A minibinder against the YdaS antitoxin

This site on YdaS, the antitoxin of the YdaST toxin-antitoxin system from Comamonadaceae, is a largely helical surface where leucines, isoleucines and a tryptophan lie among threonines, glutamines and an aspartate. A binder has to cover the greasy side chains without stranding their polar neighbours away from water or a hydrogen-bond partner.

The target sequence is: MPLNLTINKAAEIAGSQTKLAELLGVARPHISNWKQGSRTCTIDKRIKLAQIAGLDPTTAVLEGLADQLDENDQWQKQAKETLNAILNAFPQT

The starting design, a helical minibinder of 92 residues, is: DDDDDKAEVKAIVKLLARKIVRFLRTNPDLLDEVADFANEFLEAFKDASSAKEVLDTLTDEDYFDTEGYSPEMKKFVKKIIKQFKKFKKKLQ

Modelled complex:
């Protein structure tokens, strides 16, 4: 699941982006930056987002790994594409 | 650093992903420790210039900081290092 969609689900369950930021212990602008793709979150925040959203935290570990890999680096790009291919084969739970 | 390196990166990542999924299925309370391990794994990719360098780093028993890990997590890390060693041997 793309990070912006996970954030949308987590914010809906939390009640707002402000409440989500409080649950995560982060400043509210971080939520907007993650959602727009100008920054990415850490693996631990990816897991917490999944837990709040009622999504599989195991999948969130792999999603967090893929998010952290730099598409502009040839080795990291290959790893990111492989993780995304594996994630696309996962059942949606 | 063309098709062979791409296949090697794919194999490393597939091995990691499968081991993490299986481990968390039976140890769902160890999410934070797996996240710490995943961050250390990620660091091996950021400094490497080849799949061989990634494997050399991942098979170094001193690379991963396991001192604070639970016994199950320490055992998991040892097992995954052994799997990377087997994969490295196949590439020689």
């Amino acid at each position: 699941m793309p990070l912006n969609l996970t954030i949308n689900k987590a914010a809906e369950i939390a009640g707002s982006q402000t409440k989500l930021a409080e649950l995560l212990g982060v400043a509210r602008p971080h939520i907007s930056n993650w959602k727009q793709g100008s920054r990415t979150c850490t693996i631990d925040k990816r897991i917490k987002l999944a837990q709040i959203a009622g999504l599989d935290p195991t999948t969130a570990v792999l999603e967090g790994l893929a998010d952290q890999l730099d598409e502009n680096d040839q080795w990291q790009k290959q790893a990111k594409e492989t993780l995304n291919a594996i994630l696309n084969a996962f059942p949606q739970t | 650093d063309d098709d062979d390196d791409k296949a090697e990166v794919k194999a490393i990542v597939k091995l990691l992903a499968r081991k993490i999924v299986r481990f968390l299925r039976t140890n769902p309370d160890l999410l934070d420790e797996v996240a710490d391990f995943a961050n250390e794994f990620l660091e091996a990719f950021k400094d490497a210039s080849s799949a061989k360098e990634v494997l050399d780093t991942l098979t170094d028993e001193d690379y991963f900081d396991t001192e604070g890990y639970s016994p199950e997590m320490k055992k998991f890390v040892k097992k995954i290092i052994k799997q990377f060693k087997k994969f490295k041997k196949k590439l020689q």

All structures and binding outcomes here are computed estimates, not measurements. Each trial mutates the binder and is compared with the parent sequence, the best design up to that point.

The first trial puts tryptophan in place of Leu16 and methionine in place of Ile20, both in helix 1, and predicted binding is about the same. The tryptophan settles against target Leu65, while the methionine keeps target Val61 and adds Leu62. Binder Arg25 gains a salt bridge to target Asp56, but binder Ala17 and Ala38 lose their contacts with those leucines, so gains and losses may cancel.

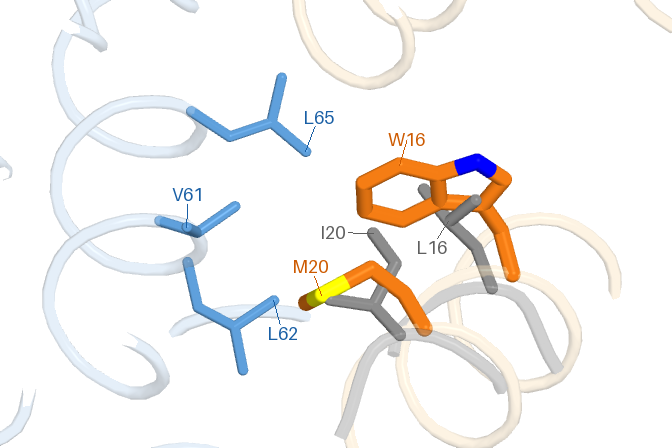
Tryptophan in place of Leu16 and methionine in place of Ile20 beside target Val61, Leu62 and Leu65, with old side chains gray, new ones orange and target residues blue. Here and below, any dashes link polar atoms that lie close in one sampled model; the discussion ignores those that don't recur across predictions.

With tyrosines in place of Val13 and Ala35, the modelled interaction gets far weaker. Val13 nestles among target Ala79, Thr82 and Leu83, and Ala35 grazes target Ile43 and Ile47. The variant cannot be placed reliably; crowding is plausible, but either ring could be responsible.

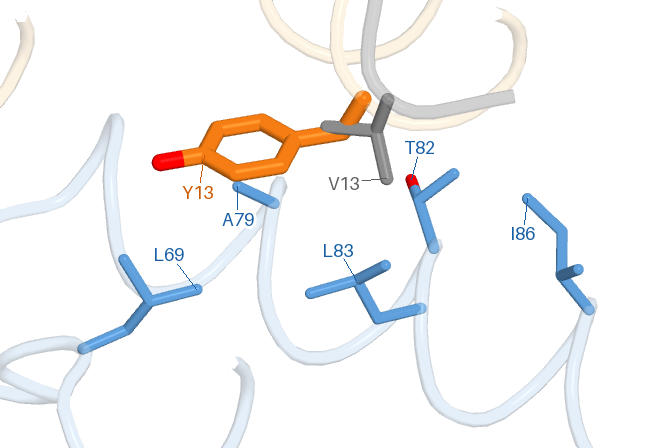
Tyrosine in place of Val13, with target Ala79, Thr82 and Leu83.

Arginine in place of Ala38, in helix 2, is predicted to weaken binding greatly. The alanine lies against target Leu65, and the variant finds no dependable binding orientation. A long, charged side chain probably cannot fit this nonpolar spot.

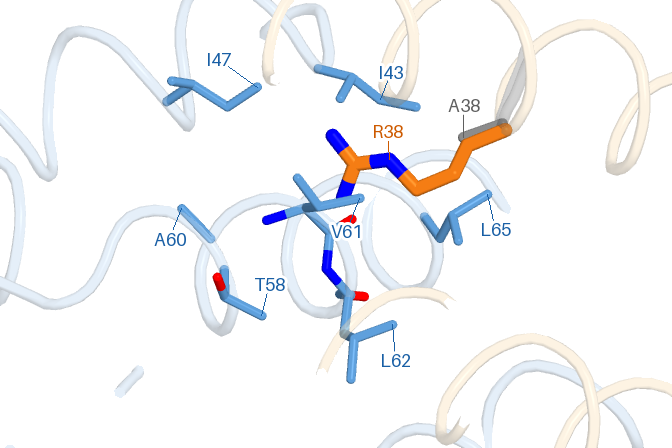
Arginine in place of Ala38, overlaid on the parent's pose near target Val61, Leu62 and Leu65.

Leucine in place of Ala48 and phenylalanine in place of Ala51 leave predicted binding essentially unchanged. Both alanines skim target Trp75. The leucine, in a loop, makes no lasting contact and the phenylalanine still only skims the ring, so the added hydrophobic surface seems to go unused.

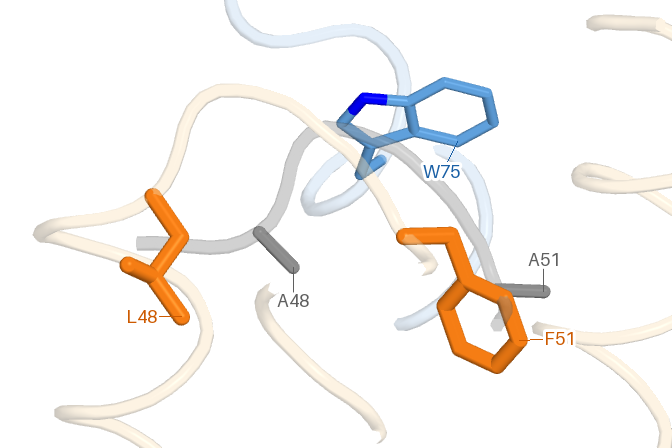
Leucine in place of Ala48 and phenylalanine in place of Ala51, with target Trp75.

Glutamine in place of Lys6 and arginine in place of Lys14 make little difference to the modelled interaction. The glutamine inherits the contact with target Gln78, and the arginine stays at the fringe of target Thr82 and Ile86, much like the lysine.

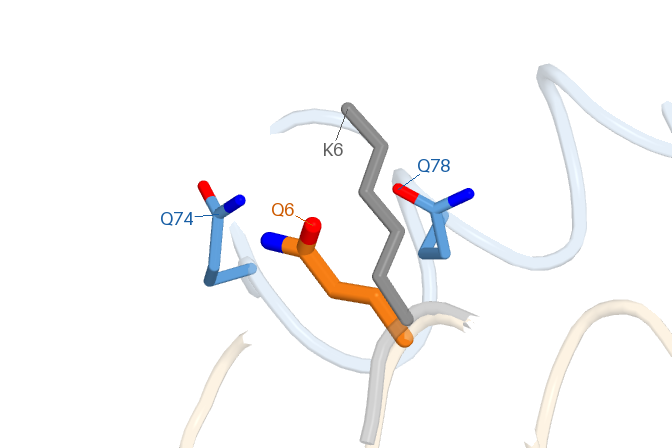
Glutamine in place of Lys6, near target Gln74 and Gln78.

With glycine in place of Leu24 and proline in place of Ala51, the design is predicted to bind more tightly. The glycine gives up most of the leucine's contact with target Thr58, while the proline, in helix 3, rests against target Trp75. Binder Ile20 and Val21 now reach target Leu62, and binder Arg25 forms a salt bridge with target Asp56. Removing bulk may let helix 1 settle closer, and proline rings often stack well on aromatic faces, but the two effects are not separated. This becomes the parent sequence.

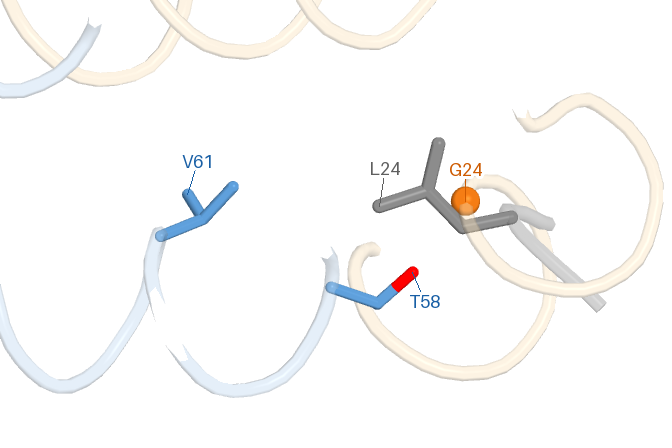
Glycine in place of Leu24, beside target Thr58 and Val61.

Arginine in place of Lys6 leaves predicted binding level. The lysine's contact with target Gln78 loosens to a glancing one with Trp75 and Gln78, while binder Ala17 picks up target Ile86. Position 6 appears tolerant of long polar side chains.

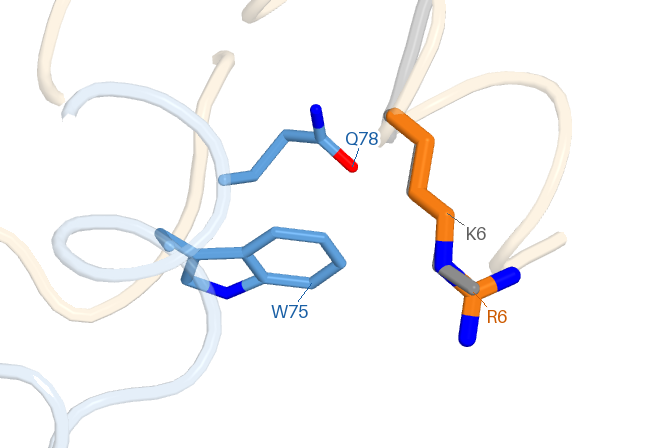
Arginine in place of Lys6, near target Trp75 and Gln78.

Glycines in place of Asn39 and Pro51 make the modelled interaction much weaker. Position 39 remains marginal to target Ile43, but position 51 loses its close fit against target Trp75, and new contacts from binder Lys14 and Ala17 to target Ile86 do not compensate. This fits a useful role for the proline, although either glycine could also loosen its helix.

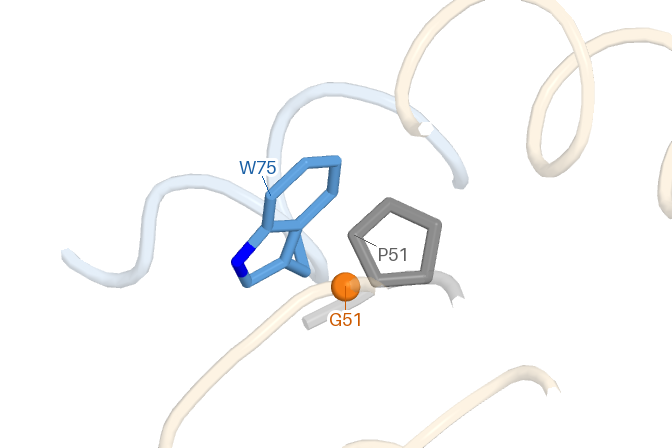
Glycine in place of Pro51, beside target Trp75.

Leucine in place of Val21 is predicted to strengthen binding. The valine touches target Thr58, Leu62 and Phe90, whereas the leucine concentrates on Leu62. Binder Ala17 gains target Ile86, and binder Arg25 gains a backbone hydrogen bond to target Thr58, suggesting that the longer side chain seats the whole helix better. The mutation joins the parent sequence.

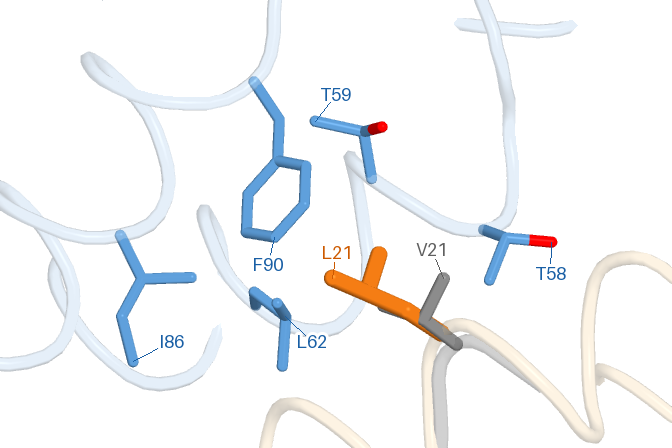
Leucine in place of Val21, among target Thr58, Leu62, Ile86 and Phe90.

With glutamate in place of Asp5 and glycine in place of Ser49, predicted binding holds steady. The longer acid still leans on target Trp75, and loop position 49 still only brushes it.

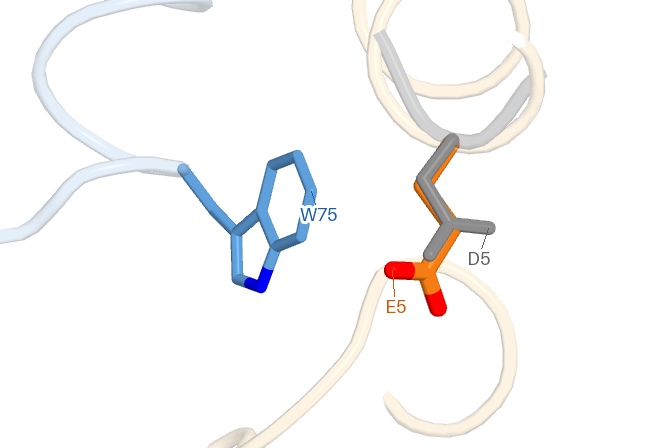
Glutamate in place of Asp5, beside target Trp75.

A design with tyrosines in place of Ala38 and Asn39 is predicted to bind far more weakly. Tyr38 reaches target Leu62 as well as Leu65, and position 39 shifts its light contact from target Ile43 to Leu65 and Gln68. However, binder Ile20 and Val34 lose target Val61, and binder Lys14 loses target Thr82, as though the added bulk props the interface open.

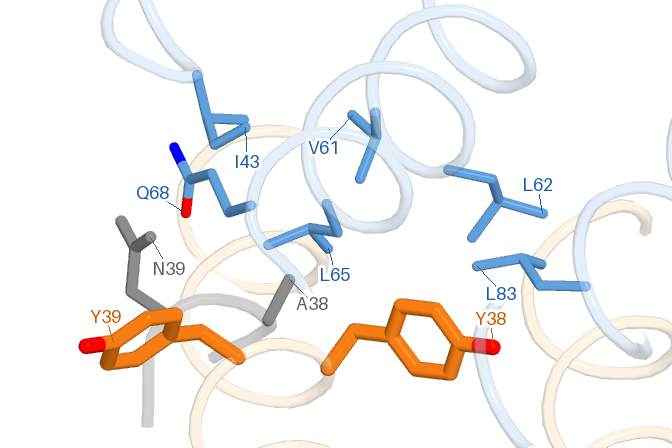
Tyrosines in place of Ala38 and Asn39, with target Val61, Leu62, Leu65 and Gln68.

Tyrosine in place of Val9 is predicted to weaken binding. It meets the same target residues, Trp75, Gln78 and Ala79, but binder Phe45 loses Trp75, even as binder Leu42 gains target Leu65. The larger ring may disturb the fit around the tryptophan.

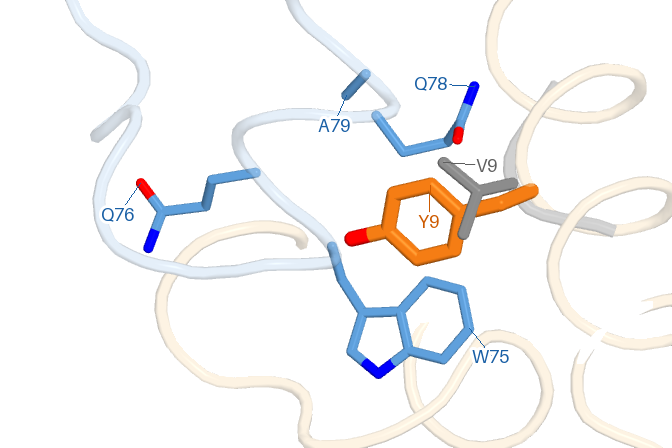
Tyrosine in place of Val9, among target Trp75, Gln78 and Ala79.

Threonine in place of Lys14 has no appreciable effect on the modelled interaction. The shorter residue keeps target Ile86 and lets go of Thr82, a contact that seems dispensable at this position.

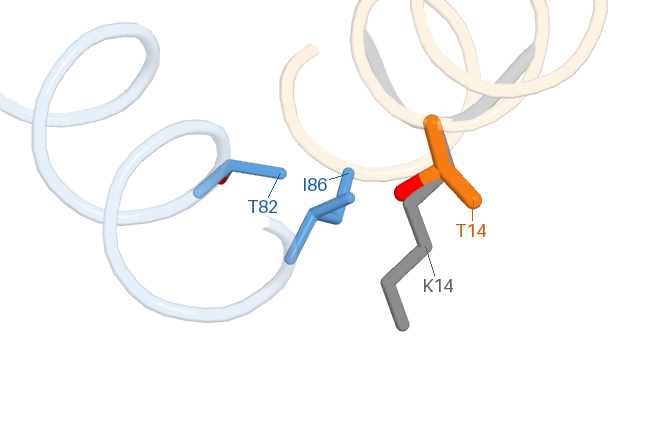
Threonine in place of Lys14, near target Thr82 and Ile86.

Tyrosine in place of Arg25 gives similar predicted binding. The arginine's salt bridge to target Asp56 and hydrogen bonds to Thr58 and Thr59 give way to a hydrogen bond to Asp56 and packing against Asp56, Thr58 and Phe90. Aromatic surface may make up for the lost charge pairing. The parent sequence keeps arginine.

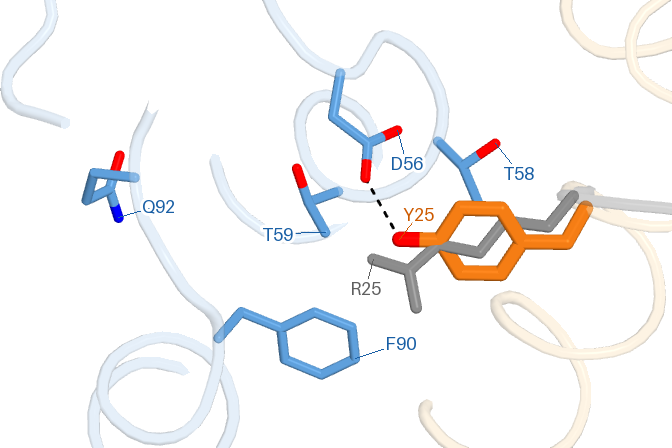
Tyrosine in place of Arg25, with target Asp56, Thr58, Thr59 and Phe90.

With phenylalanine in place of Asp5, the modelled interaction gets much weaker. The ring keeps target Trp75 and adds Gln74, while binder Lys10 and Lys14 lose target Gln78 and Thr82, respectively. These contacts hardly explain so large a drop; losing an acid near the start of a helix, where negative charge is stabilizing, may contribute.

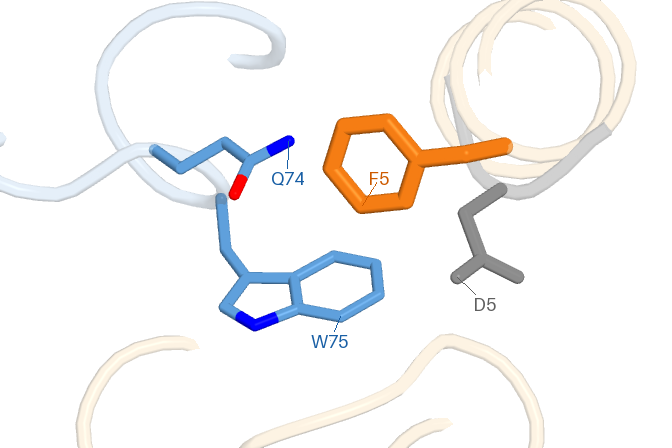
Phenylalanine in place of Asp5, beside target Gln74 and Trp75.

Lysine in place of Val13 and asparagine in place of Phe45 are predicted to weaken binding severely. Together the original residues cover target Trp75, Ala79, Thr82 and Leu83, and the variant yields no trustworthy complex. Burying charged or polar groups here is probably costly, though neither mutation is tested alone.

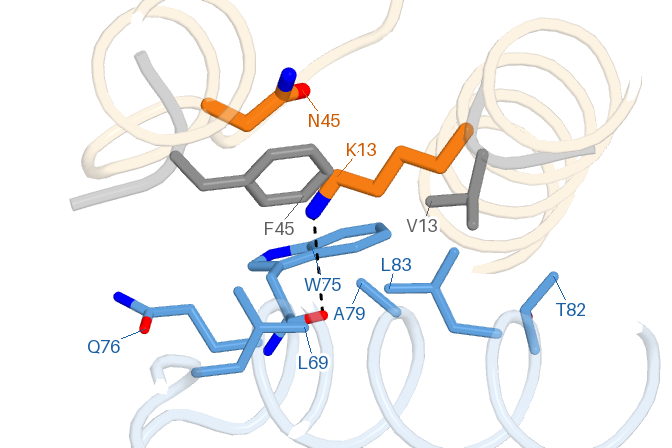
Lysine in place of Val13 and asparagine in place of Phe45, with target Trp75, Ala79, Thr82 and Leu83.

Given methionine in place of Val9 and phenylalanine in place of Leu42, the design is predicted to bind more weakly. The methionine keeps target Trp75 and Gln78 but loses Ala79, and the phenylalanine adds target Leu65 to Gln68 and Leu69. Binder Ile20 and Val34 come away from target Val61, so extra bulk at either position may shift the helices.

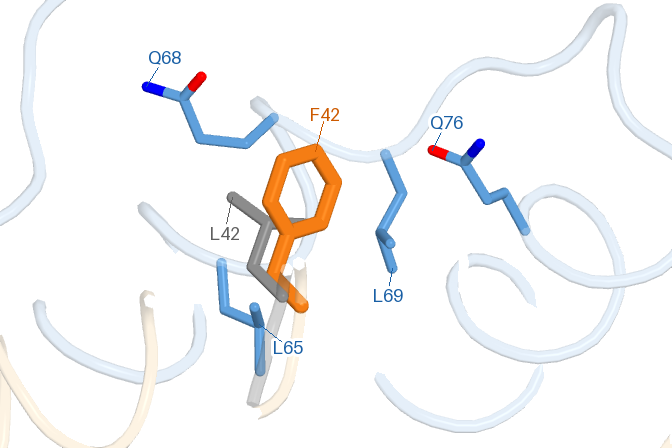
Phenylalanine in place of Leu42, among target Leu65, Gln68 and Leu69.

Valine in place of Leu42 leaves the modelled interaction much as it is. It keeps target Gln68 and trades Leu69 for Leu65, apparently an even hydrophobic exchange, while binder Phe45 gains target Gln76.

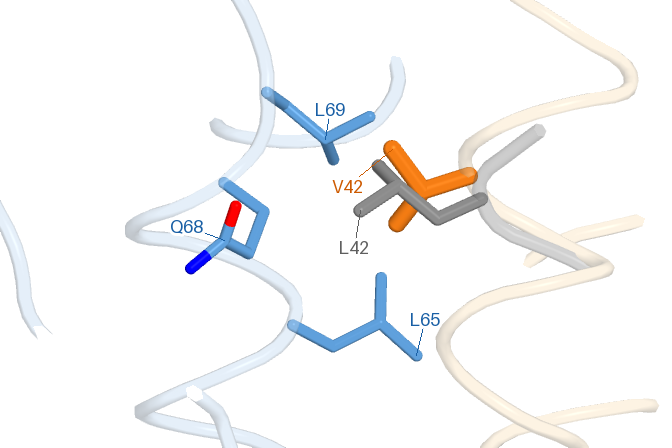
Valine in place of Leu42, among target Leu65, Gln68 and Leu69.

Arginine in place of Lys10 scarcely alters predicted binding. It preserves the charge and the contact with target Gln78, and its extra reach to target Thr82 brings no evident benefit.

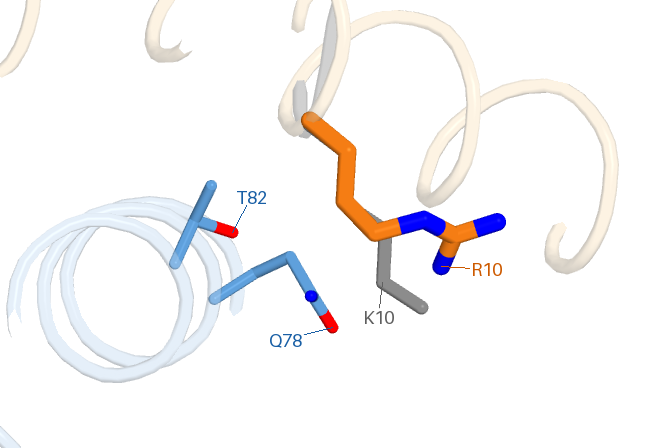
Arginine in place of Lys10, near target Gln78 and Thr82.

The best design carries leucine in place of Val21, glycine in place of Leu24 and proline in place of Ala51, and is predicted to bind far more tightly than the start, with a confidently modelled interface.

Its sequence is: DDDDDKAEVKAIVKLLARKILRFGRTNPDLLDEVADFANEFLEAFKDASSPKEVLDTLTDEDYFDTEGYSPEMKKFVKKIIKQFKKFKKKLQ

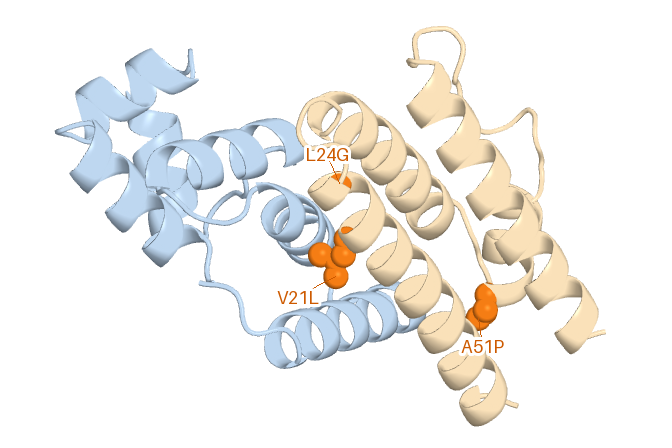
The whole final complex, with the target pale blue, the binder pale orange and side chains that differ from the start as orange spheres.

The predictions favor a closely fitted hydrophobic face. Binder Val9, Val13 and Phe45 cover the target helix from Trp75 to Leu83, while binder Ala17, Ile20, Leu21, Val34 and Ala38 cover target Val61, Leu62 and Leu65. Leucine is preferred to valine at binder position 21, and either serves at 42. Glycine at 24, whose backbone hydrogen-bonds to target Thr58, and proline at 51, against target Trp75, are favored as a pair.

Around that face, the models favor an acid over phenylalanine at binder position 5, accept arginine or tyrosine at 25 opposite target Asp56, and tolerate the polar exchanges tried at 6, 10 and 14. They argue against tyrosine at 9 and arginine at 38. Less certainly, because the evidence comes from paired mutations, they also discourage bulky or charged residues at 13, an aromatic ring at 38, a polar residue at 45, and glycines at 39 and 51.